Side-chain swaps in an antibody Fv against a glyoxalase family protein

The target was a bacterial glyoxalase/bleomycin resistance/extradiol dioxygenase family protein: MIAVTHYSAVPEVGVQTMPRNPPEGMPRITSCAYYSDPDAAITWLKQAYGFEERLKLADDAGKTIHAELSYKDGLIMVGPSCSEEKKTSPATLDGQFTQGMYIYVDDVDGHCEKTRSAGGEIVMEPVDMFWGDRVYRTLDPEGHLWVFSTHKHDVPMDQM

The starting Fv, numbered sequentially along each chain, was: VH: EVQLLESGGGLVQPGGSLRLSCAASGFNFKFHIMSWVRQAPGKGLEWVSAIGRKGSSTYYADSVKGRFTISRDNSKNTLYLQMNSLRAEDTAVYYCARLPLTPGYENGLWGRGTLVTVSS VL: QSVLTQPPSVSAAPGQKVTISCSGSSSNIGSTYVSWYQQLPGTAPKLLIYDNMLRASGIPDRFSGSKSGTSATLGITGLQTGDEADYYCGTKDSSLGAYVFGGGTKLTVL

Predicted starting complex, target first:
């Protein structure tokens, strides 16, 4: 009563298992941030925010067409802007954006100083919010909004 | 260090012109709406003008429309105010400011101001 | 003339509490966010409160802000002689398409 699905001494032709959905290491929901220069952005995000590169795909000219950056158990996608596909960067939208990334970090004050030291613009210094998080807000070099937080207290809903 | 530094103030006759400059440093100037605010001697704060991040959208107080022109050069991190047809009531300290026009930003950065005196 | 109305002056002794009101309309305070600025004598304004109630970096918790309807309030507890200054409220006004300030309130600490 032994079944072998990935290799076998006697592989059965046509026997398949359903692939994992989502694939190992992928979350059910992921955002994508678009950049005019995704290679420069990936380097910045890793250095300033401490993200790790999970995957990077490039075209024949070596330009990044898709990347995945992780932070702990979280993951985001990074891709090139493309006006034909209406994928754009805040740098071309008069500083407007349609999403902000909210990311929990272990030490929000230390994370803020690391971002500042890397040349990141802090648009809101770390402050304690009424829902129990300590939060700062920052812009990356293309004007994407990033929000970093450390959870400090559980606040019951009836006390909000 | 985040700074705004105004220059170009001085004494000018009524009907004259003056150009103010504001040098910005320590932040990504091109990502911010910028404003001019003035304060006549012994009076309160009066918003004068604002300019969008690219410089294409401009806004003016009614008291200065048609006489003042706000502009910016993002390659030089500099904000400008061209003031024409000056009047005695334009006498004030002029502040370069990053006002809280974007919710959720801790804006409210001010320069130290430059004095404009319009007098015969 | 100021679109936002503030009392021209307030006073109290060291250690006491004061509030400074800012009255507006549905086109400004009623629909947007209020900021508060402190101007010490001979200096440029400084941000105290943004987004109605958030303290700016470095501002002690004895400063507080709130908003109700078309009015906003700056609260200062534990008054110190160094708090003697002019205080302004400010907000965007949608009908004017402009930023507006209150007329200012002179706080005297006696």
């Amino acid at each position: 009563m032994i079944a072998v699905t990935h290799y076998s001494a006697v592989p059965e032709v046509g026997v398949q298992t359903m692939p994992r959905n989502p694939p190992e290491g992928m979350p059910r929901i992921t955002s994508c941030a678009y950049y005019s220069d995704p290679d420069a952005a990936i380097t910045w995000l890793k250095q300033a925010y401490g993200f790790e590169e999970r995957l990077k795909l490039a075209d024949d000219a070596g330009k990044t067409i898709h990347a995945e950056l992780s932070y702990k158990d979280g993951l985001i996608m990074v891709g090139p802007s493309c006006s034909e596909e209406k994928k754009t960067s805040p740098a071309t939208l008069d500083g407007q954006f349609t999403q902000g990334m909210y990311i929990y970090v272990d030490d929000v004050d230390g994370h803020c100083e690391k971002t500042r030291s890397a040349g990141g613009e802090i648009v809101m210094e770390p402050v304690d919010m009424f829902w129990g998080d300590r939060v700062y807000r920052t812009l990356d070099p293309e004007g994407h909004l990033w929000v970093f937080s450390t959870h400090k207290h559980d606040v019951p809903m009836d006390q909000m | 260090e985040v700074q705004l530094l105004e220059s170009g103030g001085g004494l000018v006759q009524p009907g004259g012109s003056l150009r103010l400059s504001c040098a910005a440093s320590g932040f990504n100037f091109k990502f911010h709406i910028m404003s001019w605010v003035r304060q006549a001697p012994g009076k309160g704060l009066e918003w004068v003008s604002a300019i969008g991040r690219k410089g294409s959208s401009t806004y003016y107080a009614d008291s200065v429309k048609g006489r003042f022109t706000i502009s910016r050069d993002n390659s030089k991190n500099t904000l400008y105010l061209q003031m024409n047809s000056l009047r005695a009531e334009d006498t004030a300290v002029y502040y370069c400011a990053r006002l809280p026009l974007t919710p959720g930003y801790e804006n409210g950065l001010w320069g130290r101001g430059t004095l404009v005196t319009v007098s015969s | 003339q100021s679109v936002l109305t503030q009392p021209p002056s307030v006073s109290a002794a060291p250690g006491q509490k004061v509030t400074i009101s800012c009255s507006g309309s549905s086109s400004n305070i009623g629909s947007t966010y209020v900021s508060w600025y402190q101007q010490l004598p001979g200096t440029a304004p400084k941000l105290l409160i943004y987004d109605n109630m958030l303290r700016a970096s470095g501002i002690p918790d004895r400063f507080s802000g709130s908003k109700s309807g078309t009015s906003a309030t700056l609260g200062i507890t534990g008054l110190q002689t160094g708090d003697e200054a002019d205080y302004y409220c400010g907000t965007k006004d949608s009908s004017l398409g402009a930023y507006v300030f209150g007329g200012g309130t002179k706080l005297t600490v006696l």

All structures and binding outcomes here were computed, and none was checked by experiment.

(1) Methionine in place of heavy Glu106, in CDR-H3, was predicted to weaken the interaction with the target. The swap exchanged a negative charge for a flexible, nonpolar side chain. Neither this candidate nor the starting design could be placed reliably on the target, so no contact explained the difference.

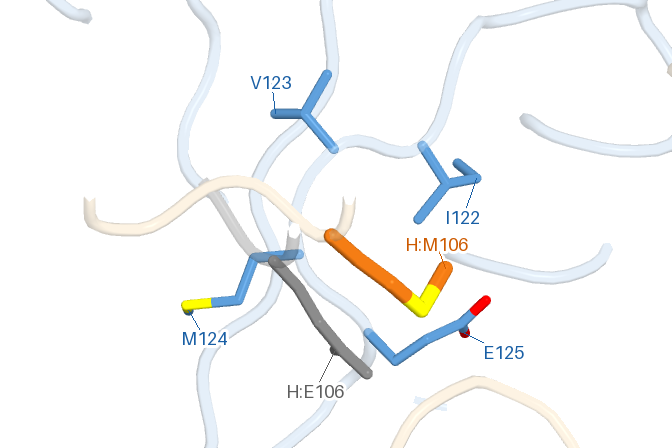
Methionine in place of heavy Glu106 with target Val123, Met124 and Glu125, the old side chain in gray, the new in orange and the target's residues in blue. Each close-up shows one of several predicted models, with close polar atoms joined by dashes; the discussion ignores those that don't recur across predictions.

(2) A candidate with tyrosine in place of heavy Glu106 was built from the starting design, and it was the weaker predicted binder. Its position on the target was also uncertain. Both uncharged replacements had fallen short of glutamate, for reasons the structures could not show.

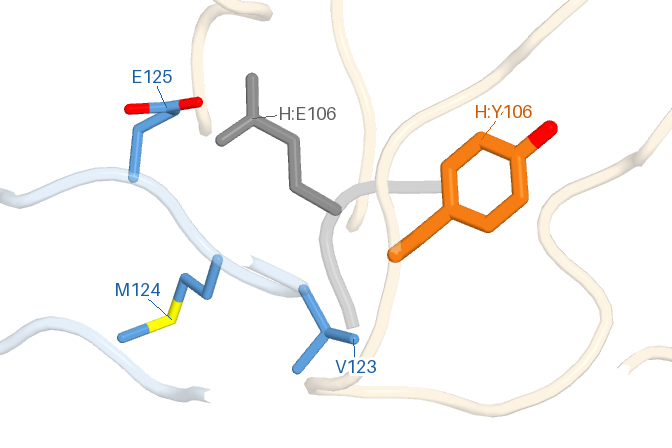
Tyrosine in place of heavy Glu106, with target Val123, Met124 and Glu125.

(3) When tyrosine in place of heavy Lys54 was introduced into CDR-H2, predicted binding weakened. An aromatic ring replaced a flexible, positively charged side chain, but no dependable binding mode emerged to explain the cost.

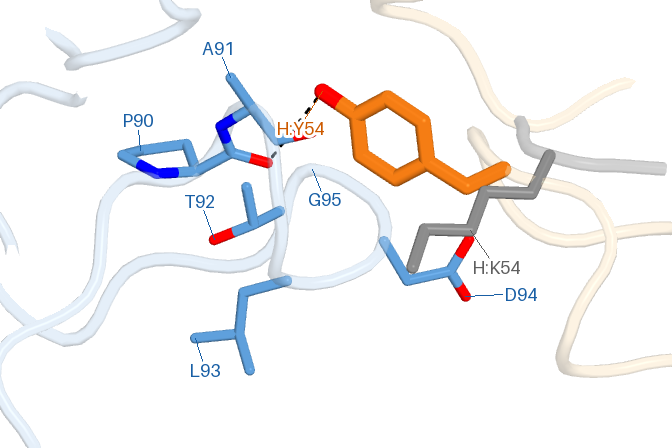
Tyrosine in place of heavy Lys54, with the target stretch from Pro90 to Gly95.

(4) Glycine in place of heavy Tyr105, in CDR-H3, weakened the computed interaction. Glycine removes the whole side chain and loosens the backbone. Either effect might have mattered, but the placement remained too doubtful to say.

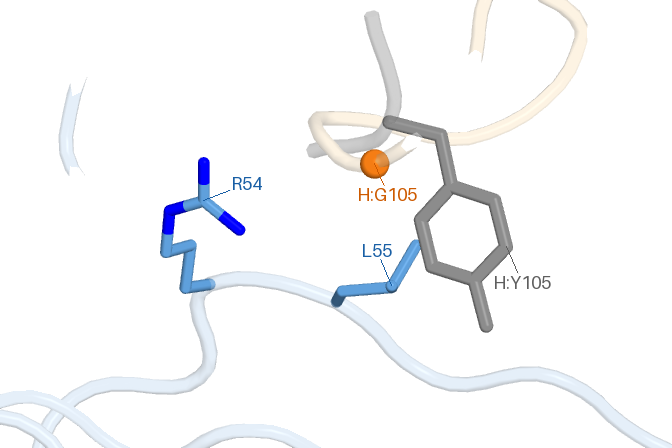
Glycine in place of heavy Tyr105, with target Arg54 and Leu55 and the old binder laid onto the new pose.

(5) The next candidate carried threonine in place of heavy Asn28 and tyrosine in place of heavy Phe31, both in CDR-H1, and lysine in place of heavy Arg53 in CDR-H2. It was predicted to bind more weakly. These fairly conservative swaps left the binding mode unresolved, and the starting design remained the best so far.

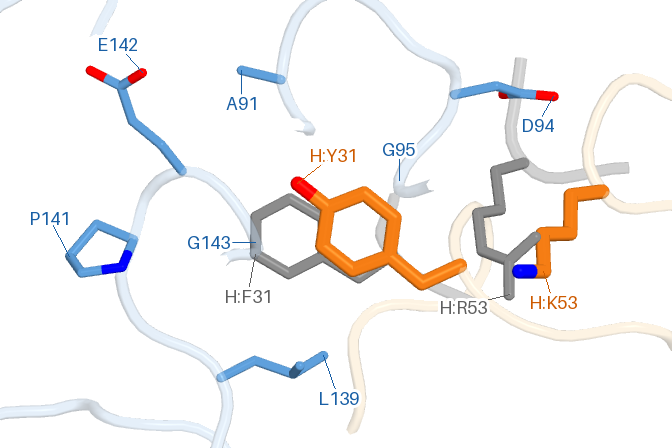
Tyrosine in place of heavy Phe31 and lysine in place of heavy Arg53, with target residues including Asp94, Gly95, Leu139 and Pro141.

(6) With arginine in place of heavy Lys30, in CDR-H1, predicted binding improved. The Fv now took up a credible position, in which the arginine formed a hydrogen bond to the backbone of the target's Pro141. Both side chains are positive, so the gain probably came from arginine's longer reach and its broad array of hydrogen-bond donors. This became the best design so far.

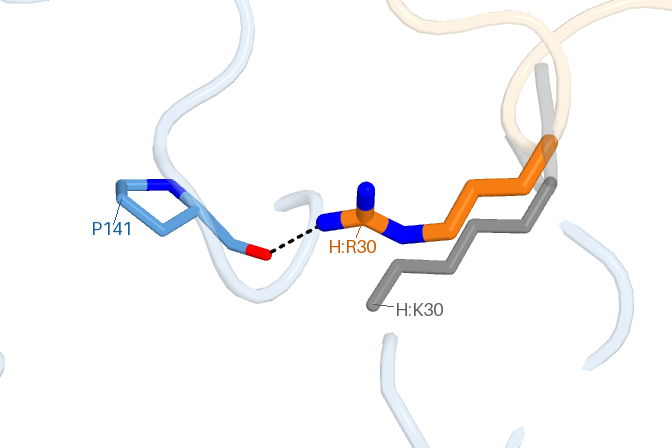
Arginine in place of heavy Lys30, with target Pro141.

(7) Isoleucine in place of heavy Asn28, proline in place of heavy Arg53 and phenylalanine in place of heavy Tyr105 together strengthened the predicted interaction. Isoleucine gave up asparagine's side-chain hydrogen bond to the target's Glu121, but still lay against that residue and kept the backbone bond to it. Proline rested on target Asp94 and Gly95, as arginine had. Phenylalanine retained tyrosine's contacts with target Val123 and Leu139 and also reached Phe97. A ring without a hydroxyl plausibly suited this hydrophobic patch, although the credit could not be divided among the swaps. All three were carried forward.

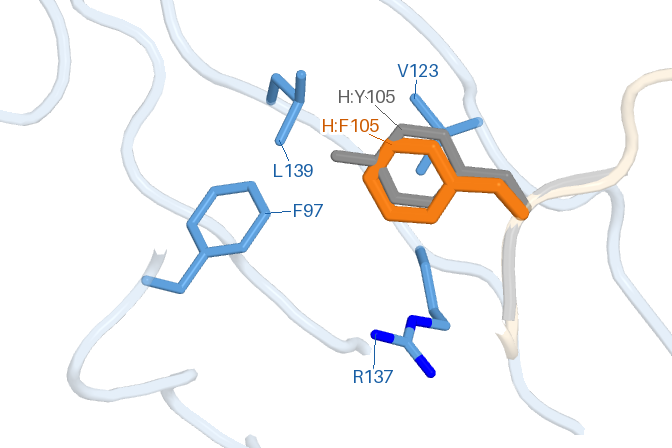
Phenylalanine in place of heavy Tyr105, with target Phe97, Val123, Arg137 and Leu139.

(8) A candidate with asparagine in place of heavy Phe27 (CDR-H1), tyrosine in place of heavy Gly55 (CDR-H2) and isoleucine in place of heavy Phe105 was built from the best design so far. It was a far weaker predicted binder and could no longer be placed reliably. Heavy Phe27 had only grazed the target's Glu121, and heavy Gly55 its Asp94, but such residues can set the shape of a loop. Isoleucine may also have covered the hydrophobic patch less well than a ring. Any of these could have contributed, and none was kept.

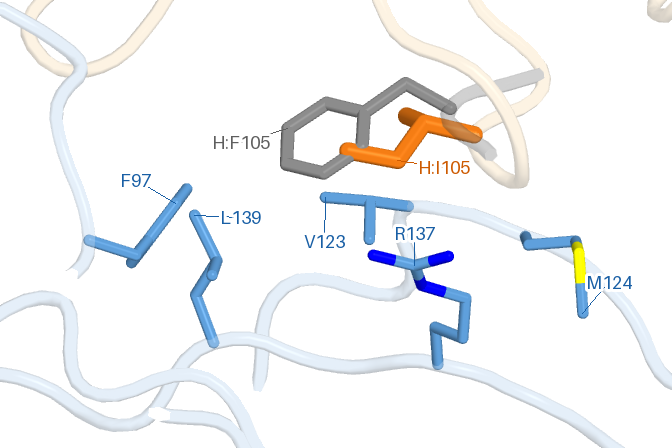
Isoleucine in place of heavy Phe105, with target Phe97, Val123 and Leu139 and the candidate laid onto the earlier design's pose.

(9) When leucine in place of heavy Phe31, asparagine in place of heavy Lys54 and tryptophan in place of heavy Leu101 (CDR-H3) were introduced, predicted binding improved greatly. The smaller leucine stayed against target Glu121 and Leu139 but let go of Pro141, Glu142 and Gly143. Asparagine hydrogen-bonded to the backbone of target Ala91, where lysine had used Thr92, and preserved the backbone bond and close contact with Asp94. Neither residue at heavy position 101 touched the target consistently.

Elsewhere, heavy Phe105 gained contact with target Leu145, while heavy Glu106 lost a hydrogen bond to the backbone of target Glu125. The loops may have settled into a better fit, but the contacts did not readily explain so large a gain. This candidate became the best design so far.

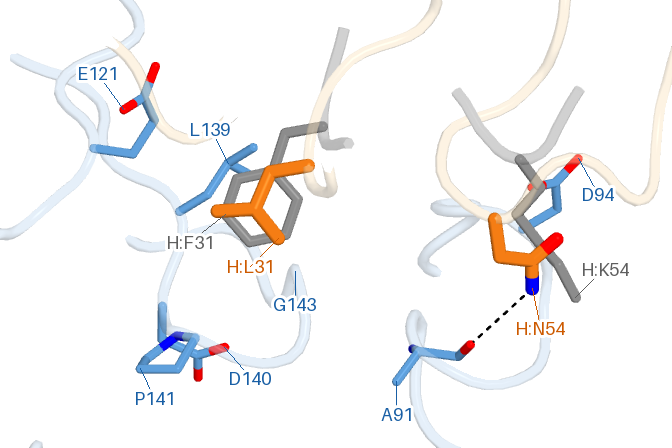
Leucine in place of heavy Phe31 and asparagine in place of heavy Lys54, with target residues including Ala91, Asp94, Glu121 and Leu139.

(10) Asparagine in place of heavy Phe27, arginine in place of heavy Gly52 (CDR-H2) and asparagine in place of light Ser57 (CDR-L2) sharply weakened the modelled interaction. The binding mode became uncertain again. The original residues had merely brushed the target's Glu121, Asp94 and Glu125, respectively, so disturbed loop structure seemed likelier than lost contact. Like candidate 8, this one both removed heavy Phe27 and put a bulky residue at a CDR-H2 glycine, leaving those explanations entangled.

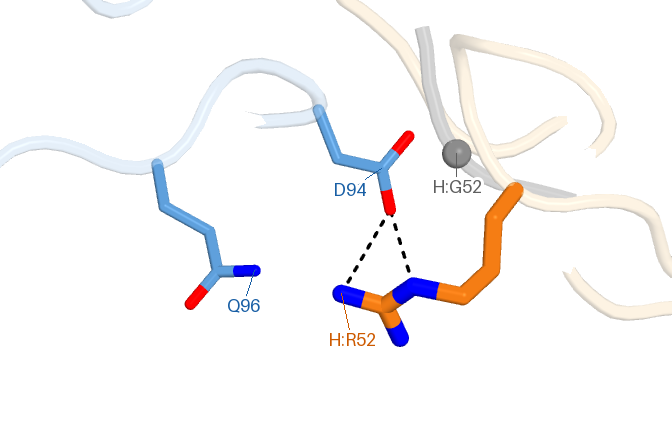
Arginine in place of heavy Gly52, with target Asp94 and Gln96.

(11) Another candidate combined lysine in place of heavy Arg98 (CDR-H3), leucine in place of light Tyr50 (framework) and glutamine in place of light Leu54 (CDR-L2). It was the weaker binder in the predictions. Arginine had formed a salt bridge with the target's Glu121, which lysine scarcely reached despite its like charge to arginine. Leucine lost the contact that tyrosine's ring had made with target Met124. Glutamine added only a glancing touch on target Val127 to the faint ones on Met124 and Met129. Either loss could have explained the decline, and the swaps were dropped.

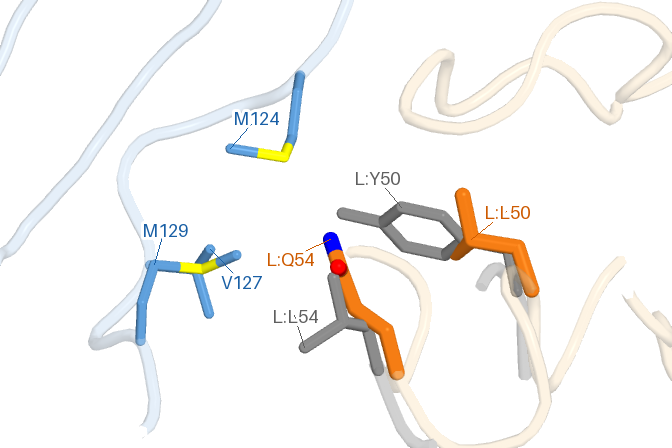
Glutamine in place of light Leu54 and leucine in place of light Tyr50, with target Met124, Val127 and Met129.

(12) When asparagine in place of heavy Ile28 restored the original residue, predicted binding weakened. Yet asparagine kept the existing contacts and added hydrogen bonds to the target's Glu121 and the backbone of its Gly119. Polar groups must shed water to form such bonds, and these may not have repaid that cost. As a lone swap, this showed that isoleucine was preferred in this setting, and it stayed.

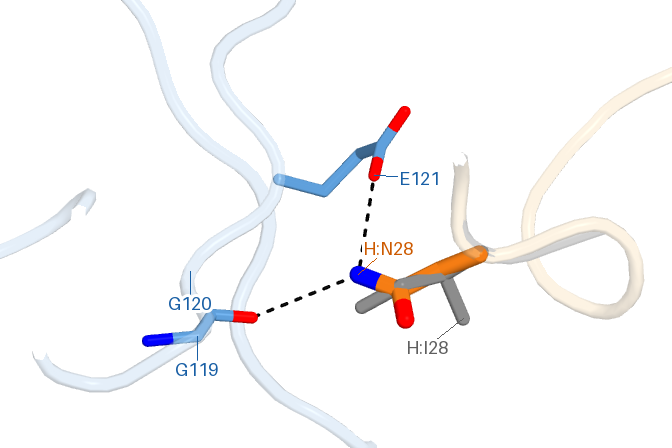
Asparagine in place of heavy Ile28, with target Gly119, Gly120 and Glu121.

(13) Tryptophan in place of heavy Ile28, lysine in place of heavy Arg30 and glutamate in place of heavy Ser56 (CDR-H2) weakened the predicted interaction. Tryptophan spread beyond the target's Glu121 to Trp44, Gly120, Asp140 and Pro141, while heavy Leu31 traded contact with target Glu121 for Gly143. Lysine lost the backbone hydrogen bond to target Pro141, consistent with candidate 6. Glutamate replaced serine's hydrogen bond to target Asp94 with a nearby like charge. Those polar penalties may have outweighed any benefit from the larger ring, and the candidate was set aside.

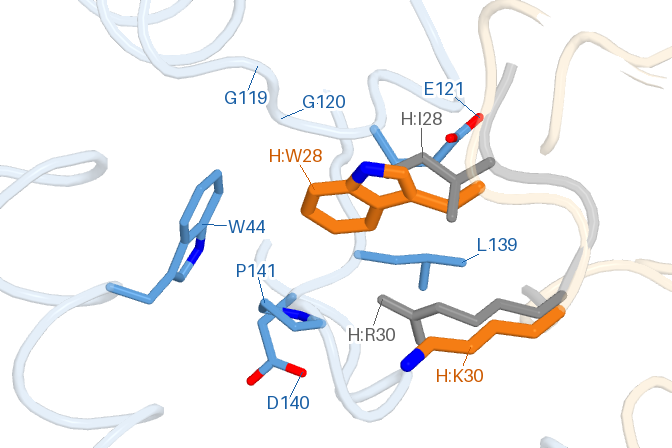
Tryptophan in place of heavy Ile28 and lysine in place of heavy Arg30, with target residues including Trp44, Glu121, Asp140 and Pro141.

(14) A candidate with arginine in place of heavy Ser57 (CDR-H2) and phenylalanine in place of both light Tyr50 and light Leu54 was built from the best design so far. It was expected to bind more weakly. Serine had hydrogen-bonded to the target's Asp94 through both backbone and side chain, whereas arginine only skimmed Asp94 and Gln96. In the light chain, Phe50 maintained contact with target Met124, and Phe54 settled against Met129. The lost hydrogen bonds were the likeliest cause, suggesting that an opposite charge could not substitute for a close fit.

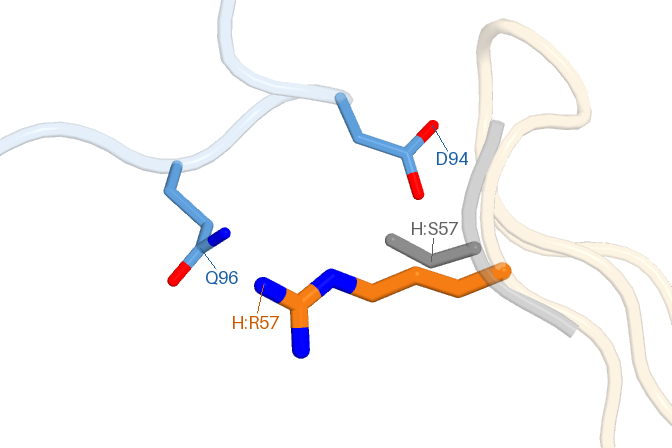
Arginine in place of heavy Ser57, with target Asp94 and Gln96.

The best design overall was candidate 9, which carried heavy Ile28, Arg30, Leu31, Pro53, Asn54, Trp101 and Phe105 with an unchanged light chain. It was predicted to bind far better than the start, although its interface was modelled with only moderate confidence.

Its sequence was: VH: EVQLLESGGGLVQPGGSLRLSCAASGFIFRLHIMSWVRQAPGKGLEWVSAIGPNGSSTYYADSVKGRFTISRDNSKNTLYLQMNSLRAEDTAVYYCARLPWTPGFENGLWGRGTLVTVSS VL: QSVLTQPPSVSAAPGQKVTISCSGSSSNIGSTYVSWYQQLPGTAPKLLIYDNMLRASGIPDRFSGSKSGTSATLGITGLQTGDEADYYCGTKDSSLGAYVFGGGTKLTVL

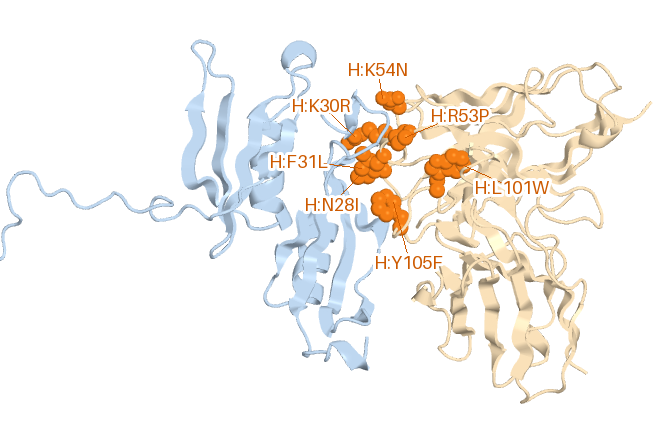
The whole final complex, with the target in pale blue, the binder in pale orange and side chains that differ from the start as orange spheres.

The predictions favored a binder that surrounded the target's Glu121, with a salt bridge from heavy Arg98, a hydrogen bond from heavy His32, and nonpolar contact from heavy Ile28 and Leu31. Arginine was preferred at heavy position 30 for reaching the backbone of target Pro141. Around target Asp94, the favored CDR-H2 offered compact residues, with Pro53 for contact and Asn54, Gly55, Ser56 and Ser57 for hydrogen bonds. Heavy Phe105 supplied a nonpolar ring for the target's Phe97, Val123, Leu139 and Leu145, flanked by backbone bonds from heavy Gly104 to target Arg137 and from heavy Glu106 to target Val123. An aromatic residue at light position 50 covered target Met124.

The predictions disfavored lysine at heavy position 30 and asparagine at heavy position 28. With less certainty, because the swaps came in groups, they also argued against replacing heavy Phe27 or Arg98, removing the ring at heavy position 105, enlarging the CDR-H2 glycines, or putting long, charged side chains in place of the serines beside the target's Asp94.